# A nanobody against an MbcA/ParS/Xre antitoxin family protein

The target was an MbcA/ParS/Xre antitoxin family protein from an unclassified Halomonas.

Target sequence (possibly a single domain): MLSSTAPITEVDEKPAAVVLGDAVASAASDLGLSQEEVKAIIGRHRTSTSRTGIAPGSKAGELSLLLVRTHRALGSIVGWDVELMRHWIDTPNTGLGGDRPRHLLRAVEGMTRVVHYLEDTQARP

Starting nanobody, numbered sequentially along the chain: QVQLQESGGGLVQAGGSLRLSCAASGTTSSILLMGWYRQAPGKEREFVATIKSDGRTGYADSVKGRFTISRDNAKNTVYLQMNSLKPEDTAVYYCAVIELGGGLTVYWGQGTQVTVSS

Co-folded model of the target and the binder:
């Protein structure tokens, strides 16, 4: 007989690592980043998986949060239009020294510049 | 330099309607997105609706089916028809023009207050 123990809440609440892994996968999809690009950005052997995810307190987790912030800020500005997000990420940007944002994401210093650029743009009235 | 003039805000009873207008001048021929964002007291500004120059639209889930964005390209004017208004729609509504040529530039209007009484 199946146990009638307290309902498992796994369907309602995911571990933080799985939530972050899902967020990175969503960001990568919308931004048009390949698996290889995502691995380079977050410094991980493999990208996220639904089973284990990305531990938020790890180095990969901290880099992942910067990528998710990038996705959220850009999405909020362009109305979540994936074509516009991908266009922006791949277009040389004079406000970022003429580099493509996609290339800047490959180092923490570049990611930080991109995040600040977008969050400053989003905050201005 | 892009300049925006918003109008149409006000006080309305729940279930009522308002139409916001925003006229833009000084826009470039780059990729151009126009839209409406809103900010309630103590909250972050949130996306409401956008429209591209080709007429394609996007909506926040909270307003789908109630709000309609449209534009008059000849006048460079965007409209937001807000129907079935709820108290939760109370906010300052900002028009925005987003240009994506060579960067990302957002031009904001000064905002117009929409207040929905229960």
């Amino acid at each position: 007989m199946l146990s009638s123990t307290a309902p498992i809440t796994e369907v309602d609440e995911k571990p933080a690592a799985v939530v972050l892994g899902d967020a990175v996968a969503s960001a990568a999809s919308d931004l048009g980043l390949s698996q290889e690009e995502v691995k380079a950005i977050i410094g991980r052997h493999r990208t996220s998986t639904s089973r284990t995810g990305i531990a938020p307190g790890s180095k990969a987790g901290e880099l992942s949060l910067l990528l998710v912030r990038t996705h959220r800020a850009l999405g909020s500005i362009v109305g979540w239009d994936v074509e516009l997000m991908r266009h922006w990420i791949d277009t040389p940007n004079t406000g970022l020294g003429g580099d493509r944002p996609r290339h800047l994401l490959r180092a923490v210093e570049g990611m930080t510049r991109v995040v600040h650029y977008l969050e400053d743009t989003q905050a201005r009235p | 330099q892009v300049q925006l003039q918003e109008s149409g805000g006000g006080l309305v009873q729940a279930g009522g309607s308002l139409r916001l207008s925003c006229a833009a001048s000084g826009t470039t021929s780059s990729i151009l997105l126009m839209g409406w964002y809103r900010q309630a007291p103590g909250k972050e500004r949130e996306f409401v609706a956008t429209i591209k120059s080709d007429g394609r639209t996007g909506y926040a889930d909270s307003v789908k089916g109630r709000f309609t964005i449209s534009r008059d390209n000849a006048k460079n004017t965007v409209y937001l028809q807000m129907n079935s208004l709820k108290p939760e729609d109370t906010a300052v509504y900002y028009c925005a023009v987003i240009e994506l040529g060579g960067g990302l530039t957002v031009y904001w209007g000064q905002g117009t207050q929409v207040t929905v009484s229960s």

All structures and outcomes below are a model's predictions, and none was checked by experiment.

1. Replacing the nanobody's leucine 33 with alanine, in CDR1, made the design rank far lower. Leu33 had rested against the target's Val78 and Leu84, whereas alanine only grazed Leu84. The nanobody's Leu32 moved onto Leu84, but its Phe47 and Ile98 lost their packing on target Trp80 and Ile77. A methyl group was probably too short to cover this hydrophobic patch.

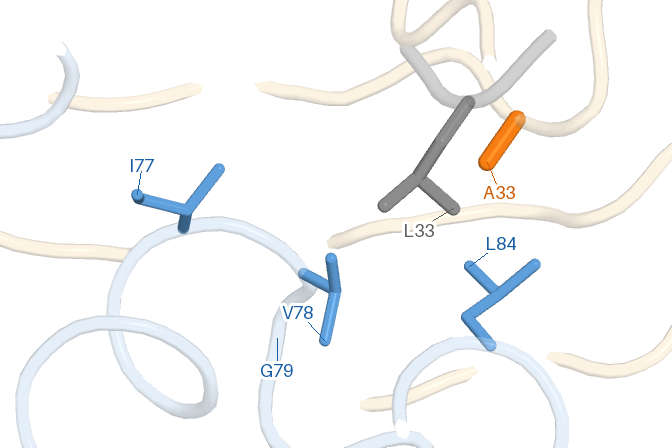
Leucine 33 to alanine near target Val78 and Leu84, with the old side chain gray, the new one orange and target residues blue. In every panel, a dashed line is a polar contact in that particular model; only those that persist from model to model count as bonds in the text.

2. Leucine 33 to alanine, lysine 52 to leucine (CDR2) and glycine 102 to serine (CDR3) together greatly underperformed the starting design in silico. Lys52 had formed salt bridges with target Asp81 and Glu83, and Gly102 had hydrogen-bonded through its backbone to target Thr94. The mutant docked differently, with Ala33 on the target's Val19, Leu52 on its Asp22 and Ser102 just brushing its Leu65. Losing hydrophobic and polar anchors at once may have dislodged it.

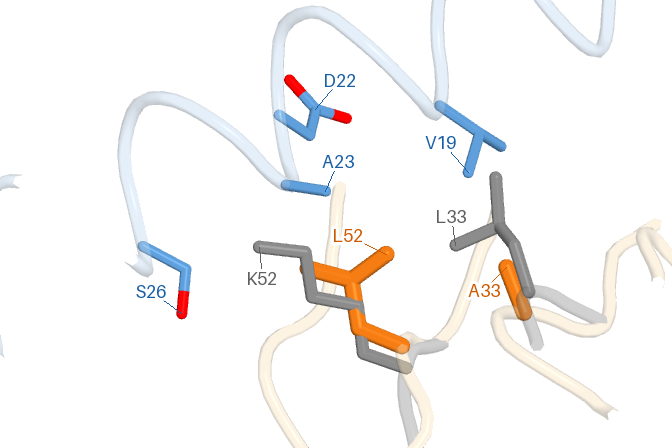
Lysine 52 to leucine and leucine 33 to alanine near target Val19 and Asp22, with the old binder laid onto the new pose.

3. Leucine 33 to proline was disfavored by the calculation. Proline still packed against target Leu84 but no longer against Val78. In CDR3, Ile98 shifted from target Ile77 to Val78, and Leu100 picked up target Trp88. The compact ring seemed to do only part of leucine's job.

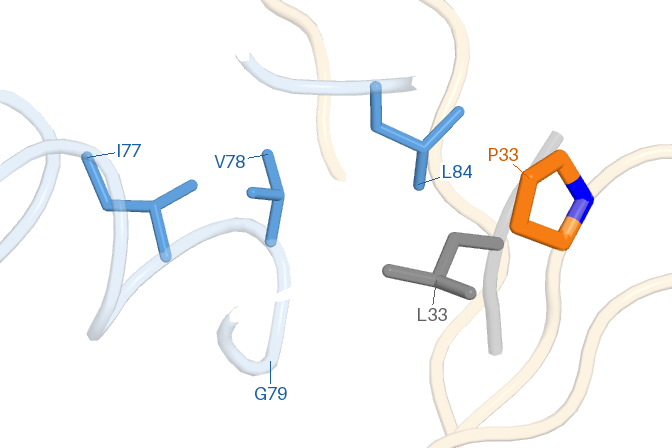
Leucine 33 to proline, with target Ile77, Val78, Gly79 and Leu84.

4. Leucine 33 to glycine was predicted to diminish binding sharply. The model could not place this mutant reliably on the target. Glycine offers no side chain to target Val78 and Leu84 and makes the backbone more flexible, and either effect could have contributed.

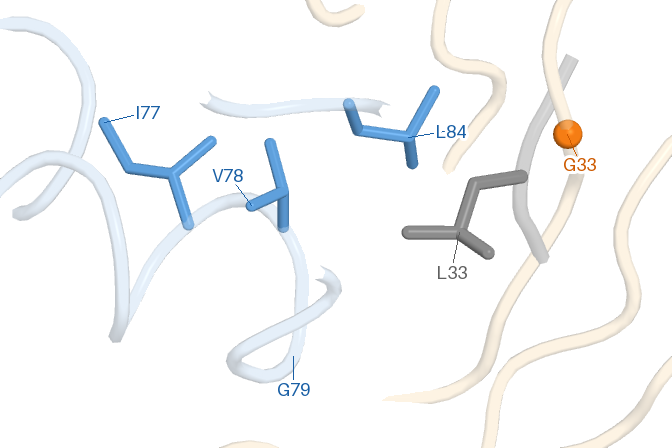
Leucine 33 to glycine beside target Val78 and Leu84.

5. The mutant combining lysine 52 to leucine with two CDR3 replacements, leucine 100 to tryptophan and leucine 104 to arginine, ranked far worse. No convincing complex emerged. Leu100 had lain against target Leu84 and His87, and Leu104 among target Ile77, Trp88, Tyr117 and Thr121. Putting a charge in that largely nonpolar site was a plausible cause, although the replacements could not be separated.

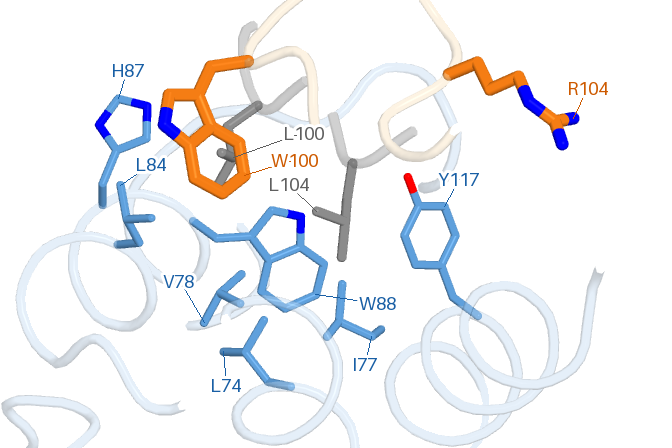
Leucine 100 to tryptophan and leucine 104 to arginine near target Ile77, Trp88 and Tyr117, with the mutant laid onto the earlier pose.

6. Lysine 52 to tyrosine, arginine 56 to valine and leucine 104 to arginine were, as a set, strongly disfavored. The docking was again uncertain. This mutant removed the CDR2 charges that had paired with target Asp81 and Glu83. It also shared Arg104 with the previous one, which added to the suspicion about that residue without proving it responsible.

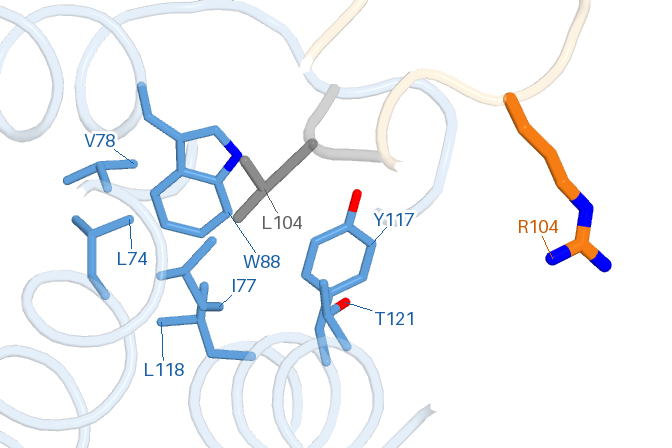
Leucine 104 to arginine among target Ile77, Trp88, Tyr117 and Thr121, with the mutant laid onto the earlier pose.

7. Glycine 101 to threonine, in CDR3, outperformed the starting design in silico and became the running best. Neither residue made a persistent contact with the target. Elsewhere, the nanobody's Tyr37 gained a hydrogen bond to the backbone of target Ser76 and its Thr50 settled on target Gly79, while Ile98, Leu100 and Val106 lost packing on target Ile77, Leu84 and Thr121, respectively. Threonine may have restrained the loop, but the contacts gave no clear explanation.

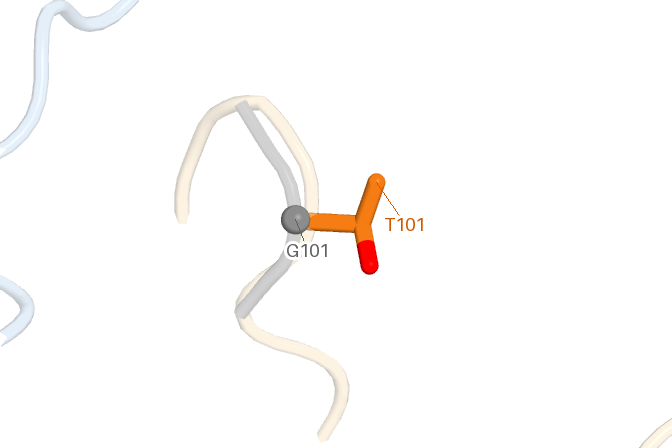
Glycine 101 to threonine, with no target residue close enough to be drawn.

8. Leucine 100 to tryptophan, made alone on the new running best, ranked much lower. Leucine had touched target His87, whereas the indole lay on target Trp88 and Thr91. The nanobody's Arg45 reached target Arg124 and Pro125, and Val106 regained target Thr121, but Leu104 lost its packing on target Tyr117 and Thr121. In these surroundings, the larger ring may have been accommodated at Leu104's expense.

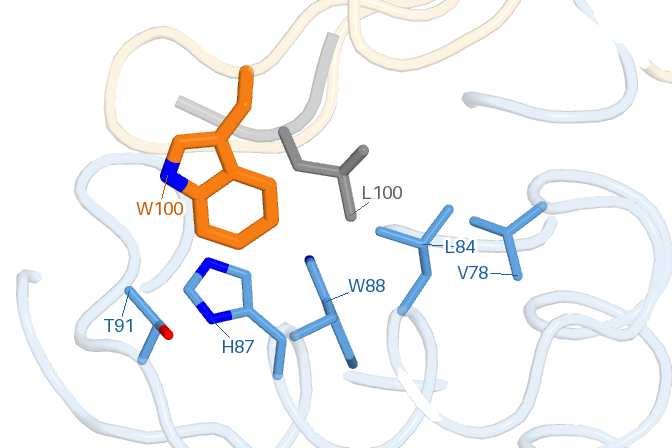
Leucine 100 to tryptophan, with target His87, Trp88 and Thr91.

9. Leucine 33 to glutamate was predicted to weaken binding severely, and the model settled on no reliable arrangement. A carboxylate facing the target's Val78 and Leu84 would have to shed water without a compensating partner, and the nearby acidic residues of the target might also repel it.

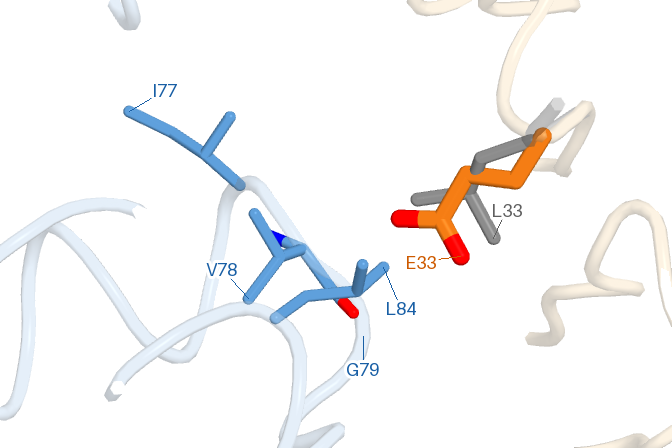
Leucine 33 to glutamate near target Val78 and Leu84, with the mutant laid onto the earlier pose.

10. Lysine 52 to serine and glycine 58 to asparagine in CDR2, with glycine 103 to asparagine in CDR3, ranked lower than the running best. Ser52 gave up lysine's salt bridges, though Arg56 gained one with target Asp81, and Asn58 only skimmed the target's loop from Gly79 to Asp81. Asn103 hydrogen-bonded to target Thr94 and Gly95, while Gly102 lost its bonds to Thr94 and Leu104 its packing on target Tyr117. The new bonds thus appeared to displace existing ones, but no single replacement could be blamed.

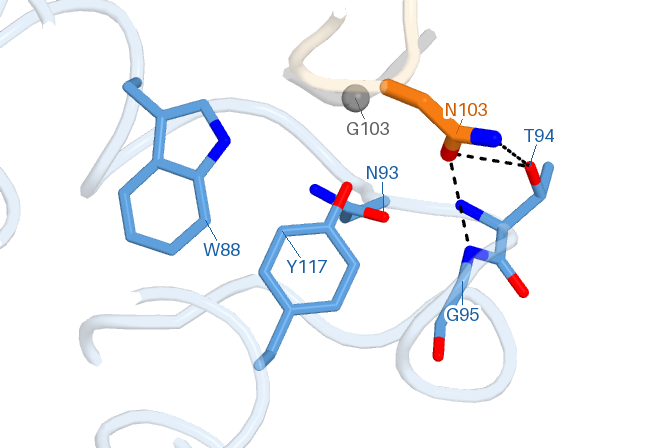
Glycine 103 to asparagine, with target Thr94, Gly95 and Tyr117.

11. Leucine 100 to histidine, glycine 103 to histidine and valine 106 to serine, all in CDR3, underperformed by a wide margin. The model gave no trustworthy placement. Leu100 had packed on target His87, and the other two residues had touched the target only lightly. Together, the replacements made the loop more polar, which may have suited the surface around target Ile77 and Trp88 poorly.

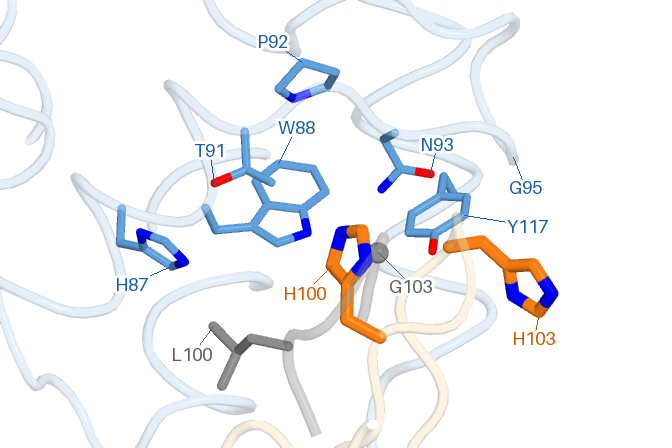
Glycine 103 and leucine 100 each to histidine, near target His87, Trp88 and Tyr117.

12. The calculation heavily disfavored leucine 33 to proline combined with glycine 102 to isoleucine and leucine 104 to glutamine. No dependable complex was found. Proline had already ranked worse alone. In addition, a branched side chain might have distorted the backbone that bonded to target Thr94, and glutamine brought a polar amide to the site between target Ile77 and Trp88.

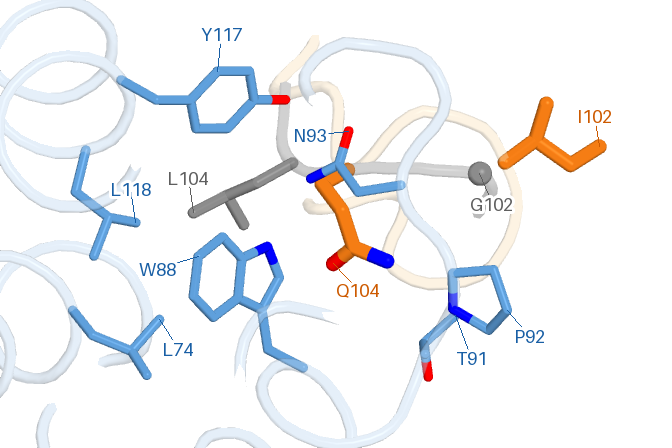
Leucine 104 to glutamine and glycine 102 to isoleucine, near target Trp88, Asn93 and Tyr117.

13. Valine 106 to threonine, in CDR3, ranked far worse. Valine had lightly touched target Ile77 and Thr121, and threonine grazed only Thr121. The nanobody's Thr50 left target Gly79, while Ile98 and Leu100 regained target Ile77 and Leu84. A hydroxyl may be unwelcome beside Ile77, but these small shifts hardly accounted for so large a drop.

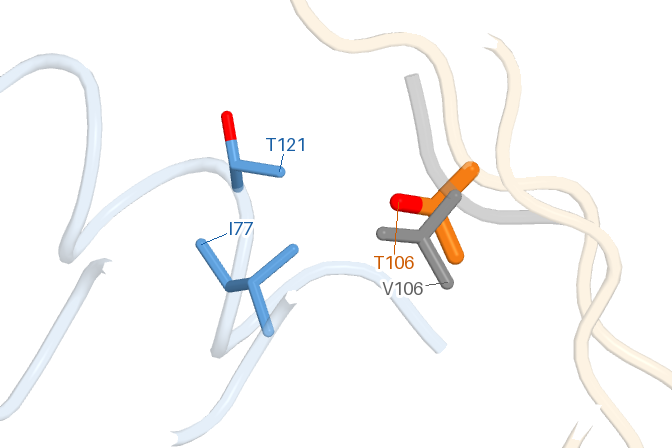
Valine 106 to threonine, with target Ile77 and Thr121.

14. Glycine 103 to histidine on its own was predicted to diminish binding greatly. Glycine had brushed the target's Trp88, Asn93 and Tyr117. Histidine hydrogen-bonded to Tyr117, and Leu100 gained target Trp88, but Gly102 lost part of its hydrogen bonding to target Thr94. The ring may have strained the neighboring backbone.

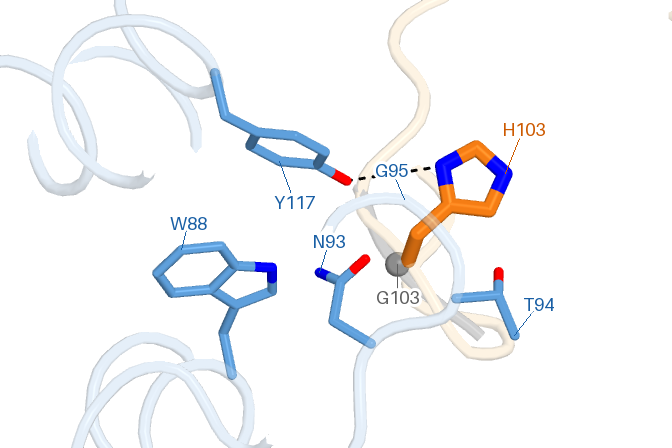
Glycine 103 to histidine, with target Trp88, Thr94 and Tyr117.

15. Leucine 33 to isoleucine underperformed the running best in silico. Isoleucine kept target Leu84 but missed Val78. The nanobody's Tyr37 and Thr50 also lost their contacts with target Ser76 and Gly79, though Val106 gained target Thr121. Because the two side chains are similarly hydrophobic, the position of the branch probably mattered.

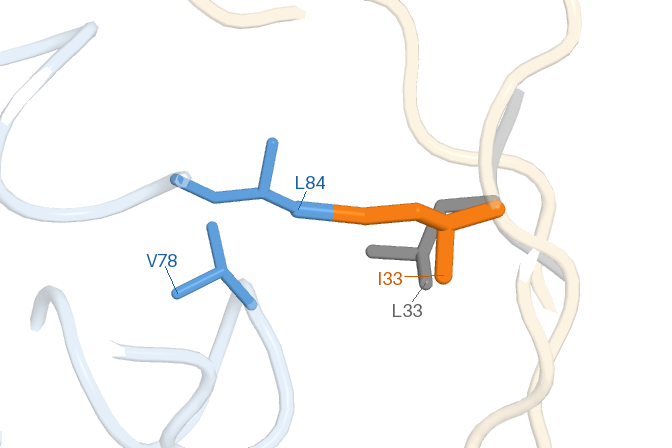
Leucine 33 to isoleucine against target Val78 and Leu84.

16. Threonine 50 to glycine (CDR2), glycine 58 to asparagine and glycine 103 to asparagine together ranked higher, and all were carried into the running best. Gly50 gave up threonine's packing on target Gly79, and Asn58 hydrogen-bonded to that residue's backbone. Asn103 packed against and hydrogen-bonded to target Tyr117, leaving Gly102 bonded to target Thr94. The nanobody's Leu32, Ile98 and Leu100 gained packing, although Tyr37 lost its bond to target Ser76. Both asparagines had appeared in mutant 10, so their value seemed to depend on context. Trimming residue 50 perhaps made room for Asn58.

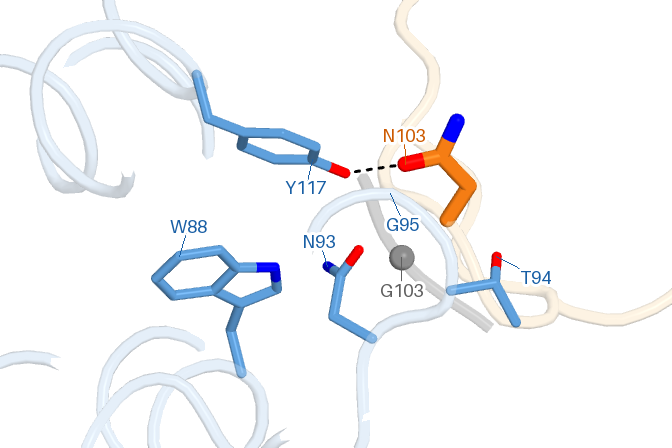
Glycine 103 to asparagine, with target Trp88, Asn93 and Tyr117.

17. Leucine 32 to glutamate and leucine 33 to isoleucine in CDR1, with asparagine 103 to tyrosine, ranked much worse. Glu32 made only glancing contact with target Leu84, on which leucine had packed, while Ile33 this time reached both Val78 and Leu84. Tyr103 lay against target Gly95 and Tyr117 but lacked asparagine's hydrogen bond. That loss, the charge beside Leu84 or the isoleucine could each have contributed.

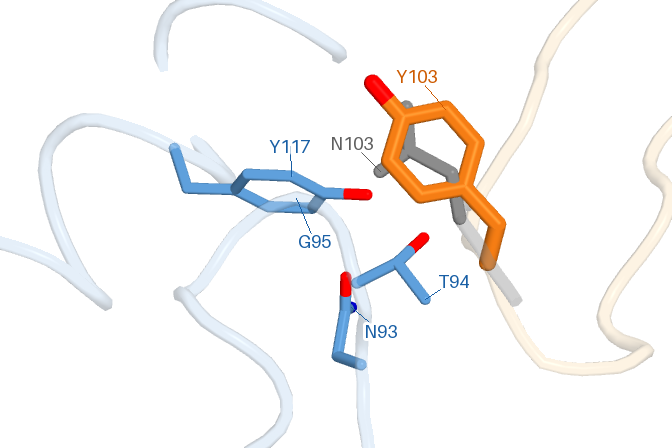
Asparagine 103 to tyrosine, with target Gly95 and Tyr117.

18. Lysine 52 to serine, isoleucine 98 to alanine and leucine 100 to tryptophan were jointly predicted to boost binding, and this mutant became the running best. Ser52 dropped the salt bridges to target Asp81 and Glu83, and Ala98 only brushed target Ile77. Trp100 kept leucine's packing on target Trp88 and Thr91 and extended it to Asn93. The nanobody's Leu33 added target Gly79, and Tyr37 moved its hydrogen bond from target Ile77 to Ser76. Unlike in mutant 8, Leu104 stayed on target Tyr117, though it lost Thr121. The smaller Ala98, or the Asn103 already present, may have helped the indole fit, but neither idea was tested alone.

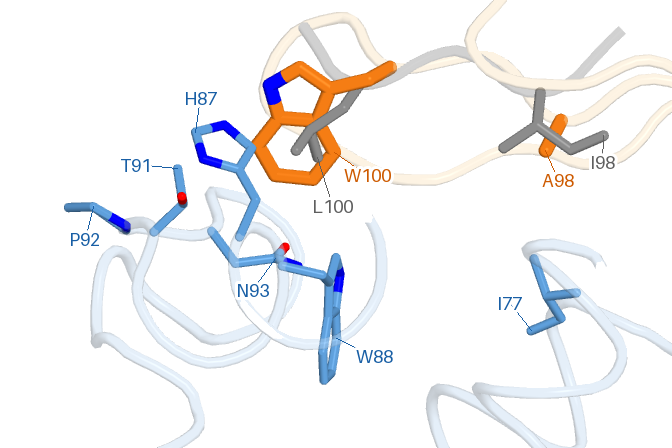
Leucine 100 to tryptophan and isoleucine 98 to alanine, near target Ile77, Trp88, Thr91 and Asn93.

Mutant 18 was the best design overall. It ranked far higher than the starting nanobody, had a confidently modelled interface, and carried Gly50, Ser52, Asn58, Ala98, Trp100, Thr101 and Asn103.

Final sequence: QVQLQESGGGLVQAGGSLRLSCAASGTTSSILLMGWYRQAPGKEREFVAGISSDGRTNYADSVKGRFTISRDNAKNTVYLQMNSLKPEDTAVYYCAVAEWTGNLTVYWGQGTQVTVSS

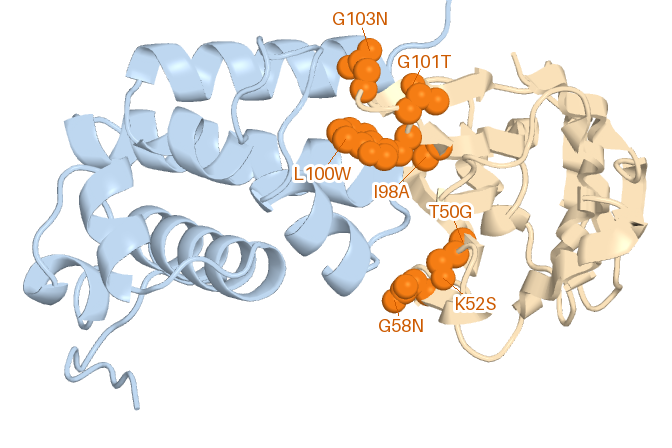
The whole final complex, with the target pale blue, the nanobody pale orange and the side chains that differ from the start as orange spheres.

The predictions favored a binder that covered the target's hydrophobic helical surface and hydrogen-bonded to the adjoining loops. Leucine at nanobody position 33, on target Val78 and Leu84, was the clearest preference, since smaller, charged and differently branched residues all ranked lower. Val106, by target Ile77 and Thr121, was preferred to threonine. Leu104, against target Ile77, Trp88 and Tyr117, also looked central, although it was only replaced alongside other residues.

In the rest of CDR3, the calculation favored threonine over glycine at 101, and the best designs kept Gly102 bonded to target Thr94 and placed a small amide, Asn103, on target Tyr117. Tryptophan at 100 was favored only in combination, in a design that also had alanine at 98. Lys52 proved dispensable in that design, where Arg56 paired with target Asp81. The framework contributed too, with Tyr37 on target Ser76, Phe47 on Gly79 and Trp80, Glu44 paired with Arg72, and Arg45, Tyr94 and Trp108 meeting the target's C-terminal stretch.

The predictions argued against charged or polar side chains at nanobody positions 33, 104 and 106, against rings at 103, and against new contacts gained at the cost of the backbone bonds to target Thr94.